The target is the chi subunit of bacterial DNA polymerase III: MLEAKFIASGSSFEEALKFSCRLTAKLLLGEGSFKRSKKVDIYCDNLKHAEKLDKLLWEIPKEVLLPHQLAHKQDIDEPIRIGYPGTKFSNKSDSLINISPEMPNSLDDYETYYQLVIMDGAELREKAAITWSQCKKVGLTPEFLDQI

The starting binder is a nanobody of 125 residues: QVQLVESGGGSVQAGGSLRLSCAASGNEVHWALFGWFRQGPGKEREGVASIKIVSSRQYYTDSVKGRFTISQDNAKNTIYLQMNSLKPEDTAMYFCAGQILDDKDDIFDAYKSYWGRGTQVTVSS

This is the structural model for those sequences.
């Protein structure tokens, strides 16, 4: 049964990218209220953000070494995979972190779906509300998480 | 039992060079990633350089780019950090860390980081 969770992730895409690094570590460690994941996919809204995230995962968090790969190459089964429009993951994962404001085309390969919400500008807030409604239309019960 | 043991630390004058070694040992583990970290006096630990074992892709923090080189010797199961043009700011305890990526009995265990005890590097002006 797929769970859908929406999380406020800051006021910019840059803040959301850094937030996704911290969330990924918490998911892999099973910290706080998060269900532990062995594999995490992170989906970005474009290649530029995906490349920035690839670099950030070497540095954030400072105390954890996070194995990861950008998906535009060979499909290696790494625990953290970074995607963007036009990429396709060939293997199952446990959790999806979606930084894109738009709902992913397919959620079939995940146990939990995390929609990051960027709290800047009316456009991004409207896209988050649309994605929330789309989740309900496909039979999901989205939950808003107050904190990480 | 998995172990990481650093060596090669010491004292050197500014502008000098040192090479750190990290020997990895243990039963049938598949290392995915190694990193060098450092902690200076009164500072938090920071990442210095990392290397993916299969692809050999390397990362360096900005303060060491062009001066430090991470490398691997698969025959010896050893990772090196060549440190050139050393500065007093490079004075720190240097730690080797490793992550397992592909464990067939446990598909992945991300919180299973292995750390060495560290080796001291002191750079005098």
């Amino acid at each position: 049964m797929l769970e859908a969770k929406f999380i406020a992730s800051g006021s910019s895409f840059e803040e959301a990218l850094k937030f996704s690094c911290r969330l990924t570590a918490k998911l892999l460690l099973g910290e706080g209220s998060f269900k532990r994941s062995k594999k995490v996919d992170i989906y970005c809204d474009n290649l530029k953000h995906a490349e920035k995230l690839d670099k950030l995962l070497w540095e954030i968090p400072k105390e954890v070494l996070l194995p990861h790969q950008l998906a535009h190459k060979q499909d290696i089964d790494e625990p953290i995979r970074i995607g963007y429009p036009g990429t396709k993951f060939s293997n199952k994962s446990d959790s999806l972190i979606n930084i894109s404001p738009e709902m992913p085309n397919s959620l079939d390969d995940y146990e939990t779906y995390y929609q990051l919400v960027i709290m800047d500008g009316a456009e991004l807030r409207e896209k988050a509300a649309i994605t929330w409604s789309q989740c309900k239309k496909v039979g999901l019960t989205p939950e808003f998480l107050d904190q990480i | 039992q998995v172990q990481l043991v650093e060596s090669g630390g010491g004292s050197v004058q500014a502008g000098g060079s040192l090479r750190l070694s990290c020997a990895a040992s243990g039963n049938e583990v598949h290392w995915a990633l190694f990193g060098w970290f450092r902690q200076g006096p009164g500072k938090e630990r920071e990442g210095v350089a990392s290397i993916k074992i299969v692809s050999s892709r390397q990362y360096y923090t900005d303060s060491v780019k062009g001066r430090f080189t991470i490398s691997q010797d698969n025959a010896k199961n050893t990772i090196y950090l060549q440190m050139n043009s050393l500065k007093p700011e490079d004075t720190a305890m240097y730690f080797c860390a490793g992550q397992i990526l592909d464990d067939k009995d446990d598909i992945f265990d991300a919180y299973k980081s292995y750390w060495g005890r560290g080796t001291q590097v002191t750079v005098s002006s």

Residues are numbered sequentially along each chain, not by an antibody scheme. The site on the target includes helix residues Leu28, Leu29, Trp58 and Glu59, and loops around Arg36 to Lys38, Lys62 to Pro67 and Asp77 to Pro79. Every structure and every effect on binding here comes from prediction and scoring of the complex, not from measurement.

What happens with Tyr59Val/Gln99Met? The binder's Tyr59, in CDR2, rests on the target's Trp58 and hydrogen bonds to Glu59, while Gln99, in CDR3, lies against the target's Pro67. The pair is predicted to weaken binding. No reliable pose emerges, so the cause is uncertain, though valine can offer neither tyrosine's ring nor its hydroxyl.

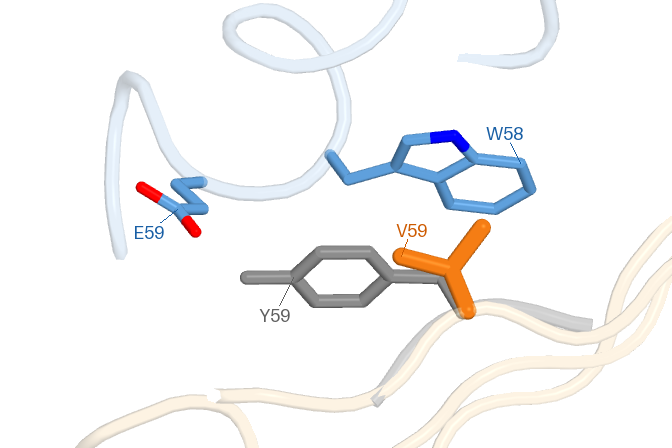
Tyr59Val, laid onto the earlier design's pose near Trp58 and Glu59, with the old side chain gray, the new one orange and target residues blue. Each close-up shows one of several predicted models, with close polar atoms joined by dashes; the description keeps to bonds found in a majority of the models.

How does Leu33Pro/Leu101Ala fare? Leu33, in CDR1, sits against the target's Trp58, Leu65 and Pro67, and Leu101, in CDR3, has no consistent contact. This variant is inferior by the score, and its placement is uncertain. Proline restricts the backbone and lacks an amide hydrogen, which might disturb CDR1, but the alanine could also contribute.

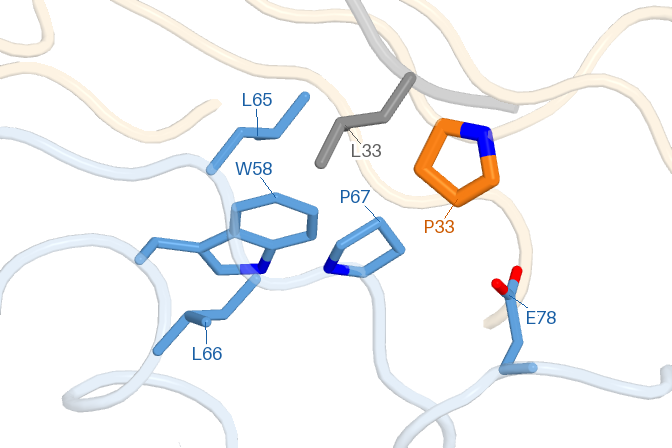
Leu33Pro with the target's Trp58, Leu65, Leu66, Pro67 and Glu78.

What about Leu33Met/Ser113Gln, which changes that same CDR1 leucine along with a CDR3 serine that only grazes the target's Leu65? Binding is predicted to strengthen greatly, and this becomes the best design so far. Met33 keeps leucine's partners. Gln113 hydrogen bonds to the target's backbone at Glu63 and Leu65 and lies against Val64 and Leu65. The binder's framework residues Phe37 and Arg45 now meet Glu63, although its Lys52 loses a salt bridge to Glu78. Glutamine's longer reach plausibly fastens this target loop, but neither swap is tested alone.

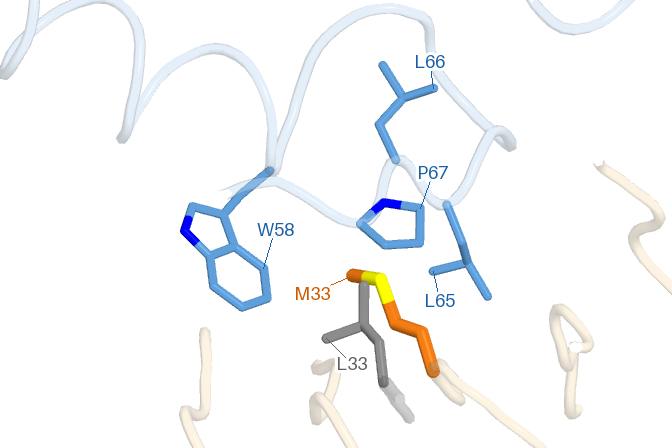
Leu33Met with the target's Trp58, Leu65, Leu66 and Pro67.

What does Ser50Val/Ala97Asp do to this design? Ser50, in CDR2, touches the target's Trp58, and Ala97, at the base of CDR3, brushes its Leu65. The result is far inferior by the score, with no trustworthy pose. A charge at position 97, close to a greasy leucine, may be costly, or branched valine may fit poorly at 50.

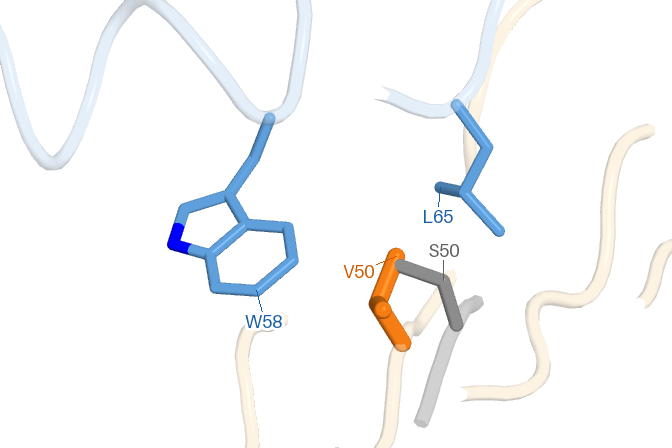
Ser50Val near the target's Trp58 and Leu65.

Where does Gly35Gln/Arg57Gly lead? Gly35, in CDR1, is only just in touch with the target's Leu65, while Arg57, in CDR2, leans on the target's Trp58 and forms a salt bridge with its Asp54. Predicted binding is essentially unchanged, so the swaps are not kept. Gln35 settles against Leu65, while Gly57 loses the bridge and most of the contact with Trp58. Either the effects cancel or neither matters much.

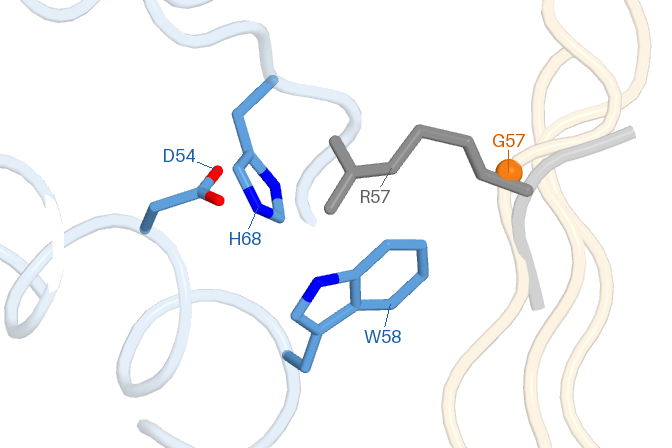
Arg57Gly with the target's Asp54, Trp58 and His68.

What comes of Gln99Ile/Leu101Trp, both in CDR3? Gln99 now lies against the target's Leu65 and Pro67, and Leu101 still has no regular partner. The pair is predicted to strengthen binding and is carried forward. Ile99 covers the same nonpolar residues with a side chain better matched to them. Trp101 hydrogen bonds to the target's Lys38 backbone and spreads across Lys39, Asp77, Glu78 and Pro79, while the binder's Tyr111 gains contacts with Arg36, Pro67 and Pro79. The large ring probably fills unused space, though the two swaps share the credit.

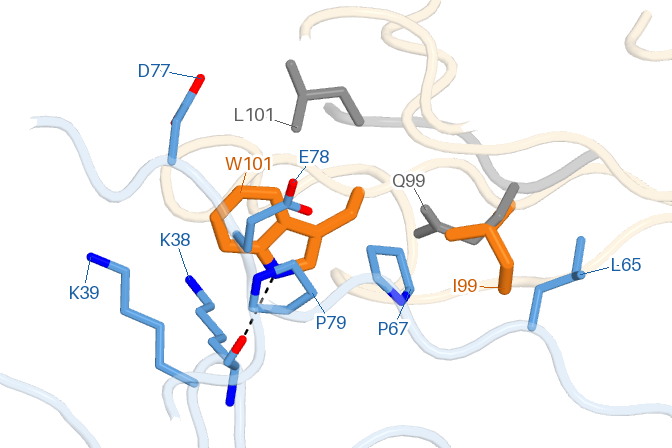
Leu101Trp and Gln99Ile with the target's Lys38, Lys39, Leu65, Pro67, Asp77, Glu78 and Pro79.

How does the design respond to Lys52Tyr/Asp106Gln? Lys52, in CDR2, touches the target's Trp58, Pro67 and His68 and hydrogen bonds to the His68 backbone. Asp106, in CDR3, forms a salt bridge with the target's Lys38. Predicted binding weakens. Tyr52 preserves the hydrogen bond and meets Trp58, Pro67 and Glu78, but Gln106 has no lasting contact. Removing charges that complement the target, at either position, may explain the loss.

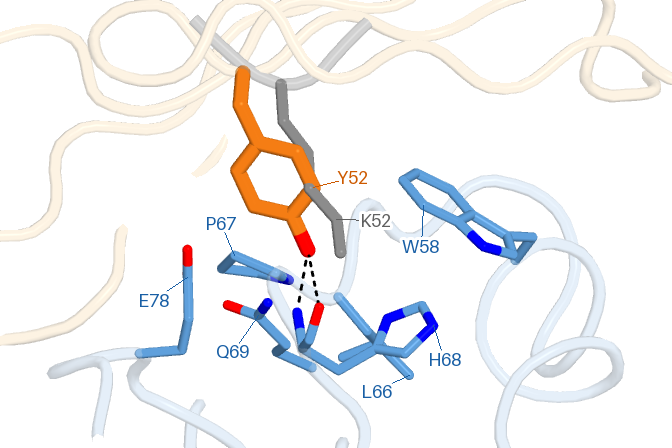
Lys52Tyr with the target's Trp58, Leu66, Pro67, His68, Gln69 and Glu78.

And Met33Ala/Trp101Arg/Asp103Leu? Met33 covers the target's Trp58, Leu65 and Pro67, Trp101 spans its Lys38, Lys39 and Asp77 to Pro79, and Asp103, in CDR3, pairs with its Lys39. By the score, this round is inferior. Ala33 hardly reaches Leu65 and Pro67, Arg101 makes only a hydrogen bond to the Asp77 backbone, and Leu103 has no stable partner. The lost packing is a likely cause.

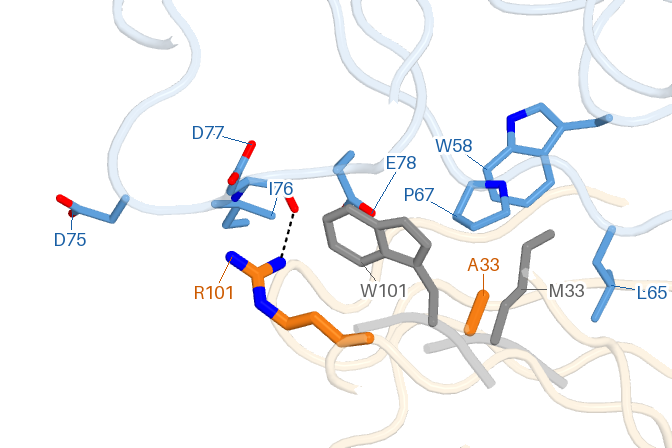
Trp101Arg and Met33Ala with the target's Trp58, Leu65, Pro67 and Asp75 to Glu78.

What follows from Phe34Trp/Asp103Ser? Phe34, in CDR1, skims the target's Leu65, and Asp103 holds the salt bridge to its Lys39. The score stays about level, and neither swap is adopted. Trp34 remains marginal to the interface, while Ser103 hydrogen bonds to the target's Asp77 and, through its own backbone, to Lys38. The bridge appears replaceable.

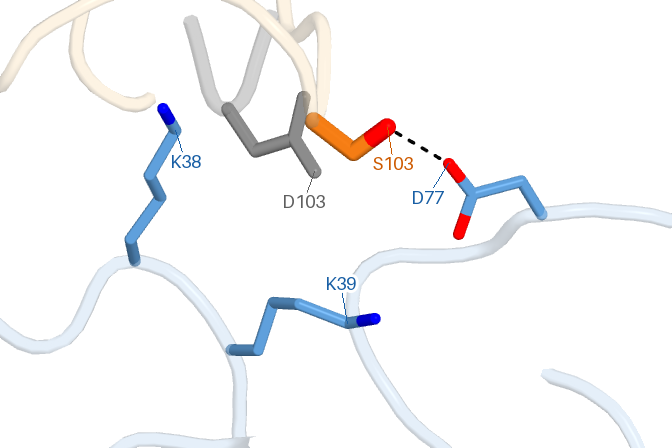
Asp103Ser with the target's Lys38, Lys39 and Asp77.

What of three CDR3 swaps, Ala97Gly/Ala110Val/Tyr111Asn? Ala97 grazes the target's Leu65, and Ala110 touches its Lys38. Tyr111 nestles among the target's Leu28, Leu29, Pro67 and Pro79, hydrogen bonding to Arg36 and to the Leu65 backbone. Binding is predicted to weaken sharply, and the pose moves. Gly97 still grazes Leu65, and Val110 meets Leu28 and Pro79. Asn111 bonds to the Leu28 backbone and touches Leu29 and Arg36, but leaves both prolines. A small polar group probably cannot replace a ring in this nonpolar hollow, though the other swaps may contribute.

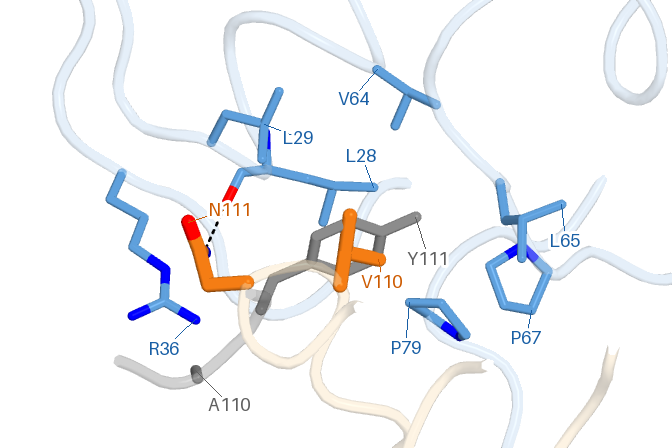
Tyr111Asn and Ala110Val with the target's Leu28, Leu29, Arg36, Val64, Leu65, Pro67 and Pro79.

How about Ser50Ala/Asp103Leu? Ser50 by now makes only faint contact with the target's Trp58 and Leu65, while Asp103 pairs with its Lys39. Predicted binding hardly changes, and the best design so far stands. Ala50 touches Trp58, and Leu103 lies along Lys38 and Lys39, whose side chains are largely hydrocarbon. This suggests that the earlier loss with Met33Ala/Trp101Arg/Asp103Leu came mainly from positions 33 and 101.

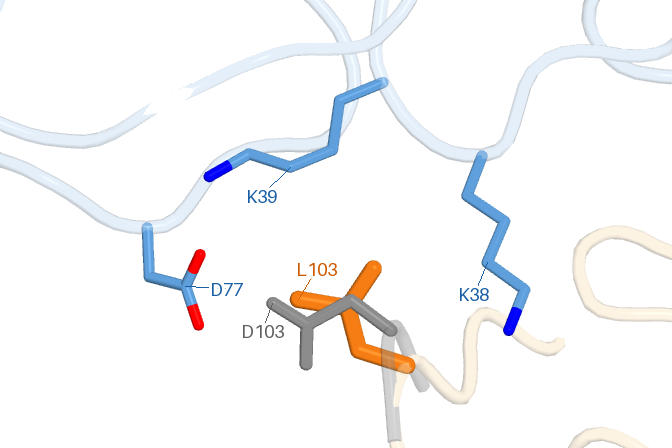
Asp103Leu with the target's Lys38, Lys39 and Asp77.

What happens under Ser55Thr/Tyr59Thr/Tyr111Gly? Ser55, in CDR2, brushes the target's Glu78, Tyr59 engages its Trp58 and Glu59, and Tyr111 occupies the hollow of leucines and prolines. The variant is far inferior by the score, and the binder shifts position. Thr55, Thr59 and Gly111 merely graze Asp77, Trp58 and Leu29 respectively, and the binder's Met33 and Lys52 come away from Trp58. Removing both rings plausibly takes away the anchors of the pose.

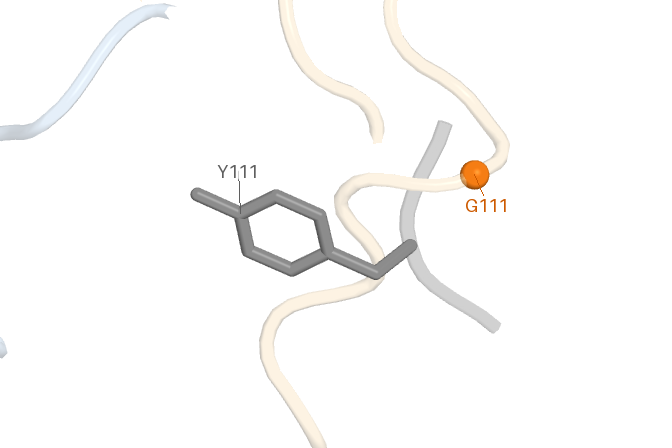
Tyr111Gly, with the old binder laid onto the new pose and no target residue near enough to draw.

Where does Val54Arg/Arg57Ser/Phe108Asp take the design? Val54, in CDR2, and Phe108, in CDR3, have no persistent contacts at this stage, while Arg57 engages the target's Asp54 and Trp58. The trio is predicted to strengthen binding and becomes the best design so far. Arg54 lies against the target's Asp77 and hydrogen bonds to its backbone. Ser57 gives up the salt bridge but stays on Trp58. Asp108 forms a salt bridge with the target's Arg36 and bonds to it through its own backbone. Giving idle positions polar partners probably helps, though no swap is isolated.

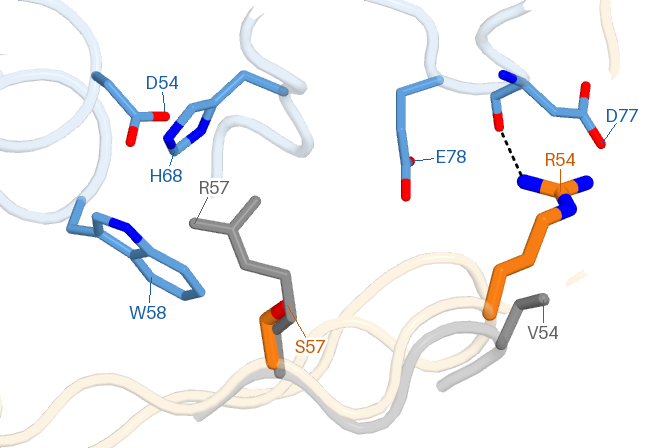
Arg57Ser and Val54Arg with the target's Asp54, Trp58, His68, Asp77 and Glu78.

What is the effect of Ser50Asp/Ser57Ala, at two CDR2 serines that both touch the target's Trp58? The score shows no real difference, so the serines stay. Both replacements still meet Trp58, although the binder's framework Glu44 loses a salt bridge to the target's Lys62. Neither serine hydroxyl seems essential.

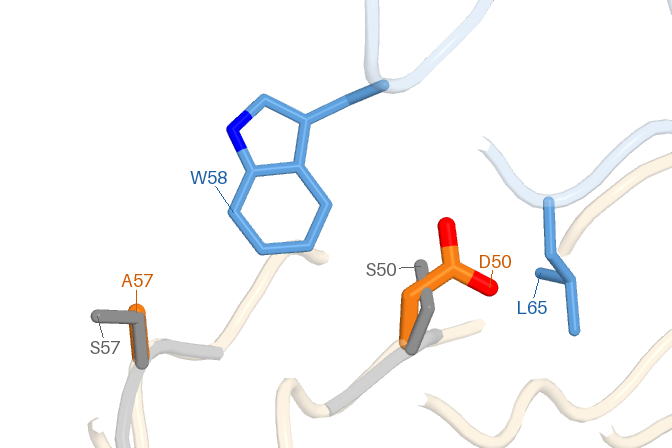
Ser50Asp and Ser57Ala with the target's Trp58 and Leu65.

How does Phe34Leu/Asp103Met compare? Phe34 skims the target's Leu65, while Asp103 now lies along its Lys38 and Lys39, bonding to Lys38 through the binder's backbone. Predicted binding is much the same, and the swaps are set aside. Both new residues reproduce the old contacts, as is reasonable when one is marginal and the other's hydrogen bond needs no particular side chain.

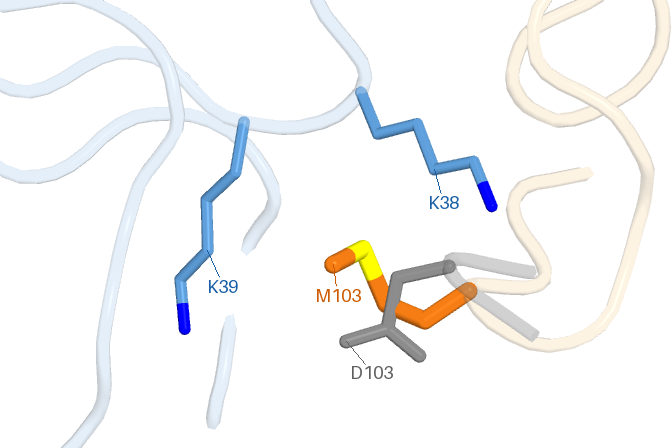
Asp103Met with the target's Lys38 and Lys39.

What about Phe34Val/Ile107Arg, which changes that phenylalanine along with a CDR3 isoleucine lying across the target's Arg36, Ser37 and Lys38? The result is roughly a tie by the score and is not kept. Val34 still only skims Leu65. Arg107 hydrogen bonds with Arg36 and forms salt bridges to the target's Asp94 and Glu111, but also approaches its positively charged Lys35. Repulsion may offset the new attractions.

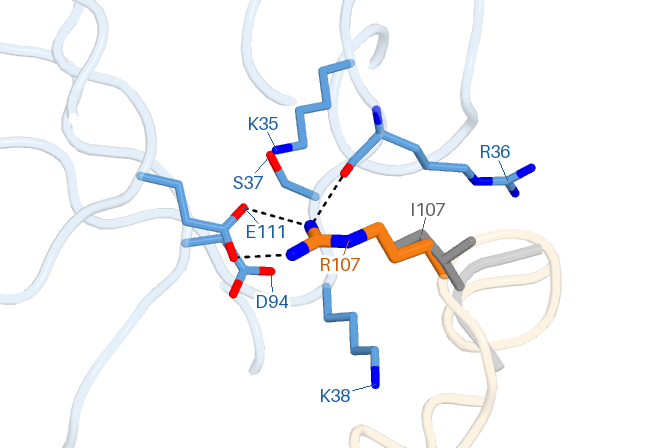
Ile107Arg with the target's Lys35, Arg36, Ser37, Lys38, Asp94 and Glu111.

What does Ile107Asn/Tyr111Phe bring? Ile107 covers the target's Arg36 to Lys38, and Tyr111 fills the nonpolar hollow while bonding to the target's Leu65 backbone. Predicted binding holds about steady, so the design stays as it is. Asn107 has only a bond from its backbone to Arg36. Phe111 loses the bond to Leu65 but retains Leu28, Leu29, Pro67 and Pro79, suggesting that the ring matters more than the hydroxyl.

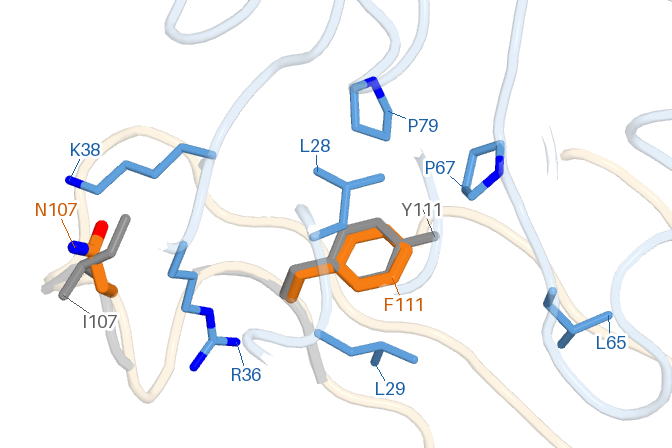
Tyr111Phe and Ile107Asn with the target's Leu28, Leu29, Arg36, Lys38, Leu65, Pro67 and Pro79.

The overall best carries Leu33Met/Val54Arg/Arg57Ser/Gln99Ile/Leu101Trp/Phe108Asp/Ser113Gln. It is far superior to the start by the score, and its interface is predicted with confidence.

Its sequence is: QVQLVESGGGSVQAGGSLRLSCAASGNEVHWAMFGWFRQGPGKEREGVASIKIRSSSQYYTDSVKGRFTISQDNAKNTIYLQMNSLKPEDTAMYFCAGIIWDDKDDIDDAYKQYWGRGTQVTVSS

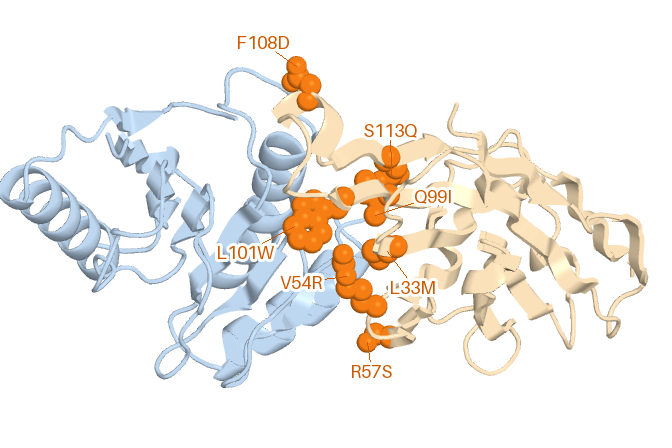
The final complex, with the target pale blue, the binder pale orange and the side chains that differ from the start as orange spheres.

The predictions favor a binder that covers the target's Trp58, Leu65 and Pro67 with substantial nonpolar side chains, such as Met33 and Ile99, with Tyr59 alongside on Trp58 and Glu59. They favor an aromatic ring at binder position 111, among the target's Leu28, Leu29, Pro67 and Pro79, and tryptophan at 101, between the target loops bearing Lys38 and Asp77. Around this core, the favored designs use polar side chains that reach a partner: Gln113 to the target's backbone at Glu63 and Leu65, Lys52 to His68, Arg54 to Asp77 and Asp108 to Arg36.

Binder positions 34, 57, 103 and 107 accept varied side chains with little predicted effect. The predictions argue against removing the rings at 59, 101 or 111, placing proline or alanine at 33, or using the pairs Ser50Val/Ala97Asp and Lys52Tyr/Asp106Gln. Since every round combines swaps, these preferences for individual positions remain inferences.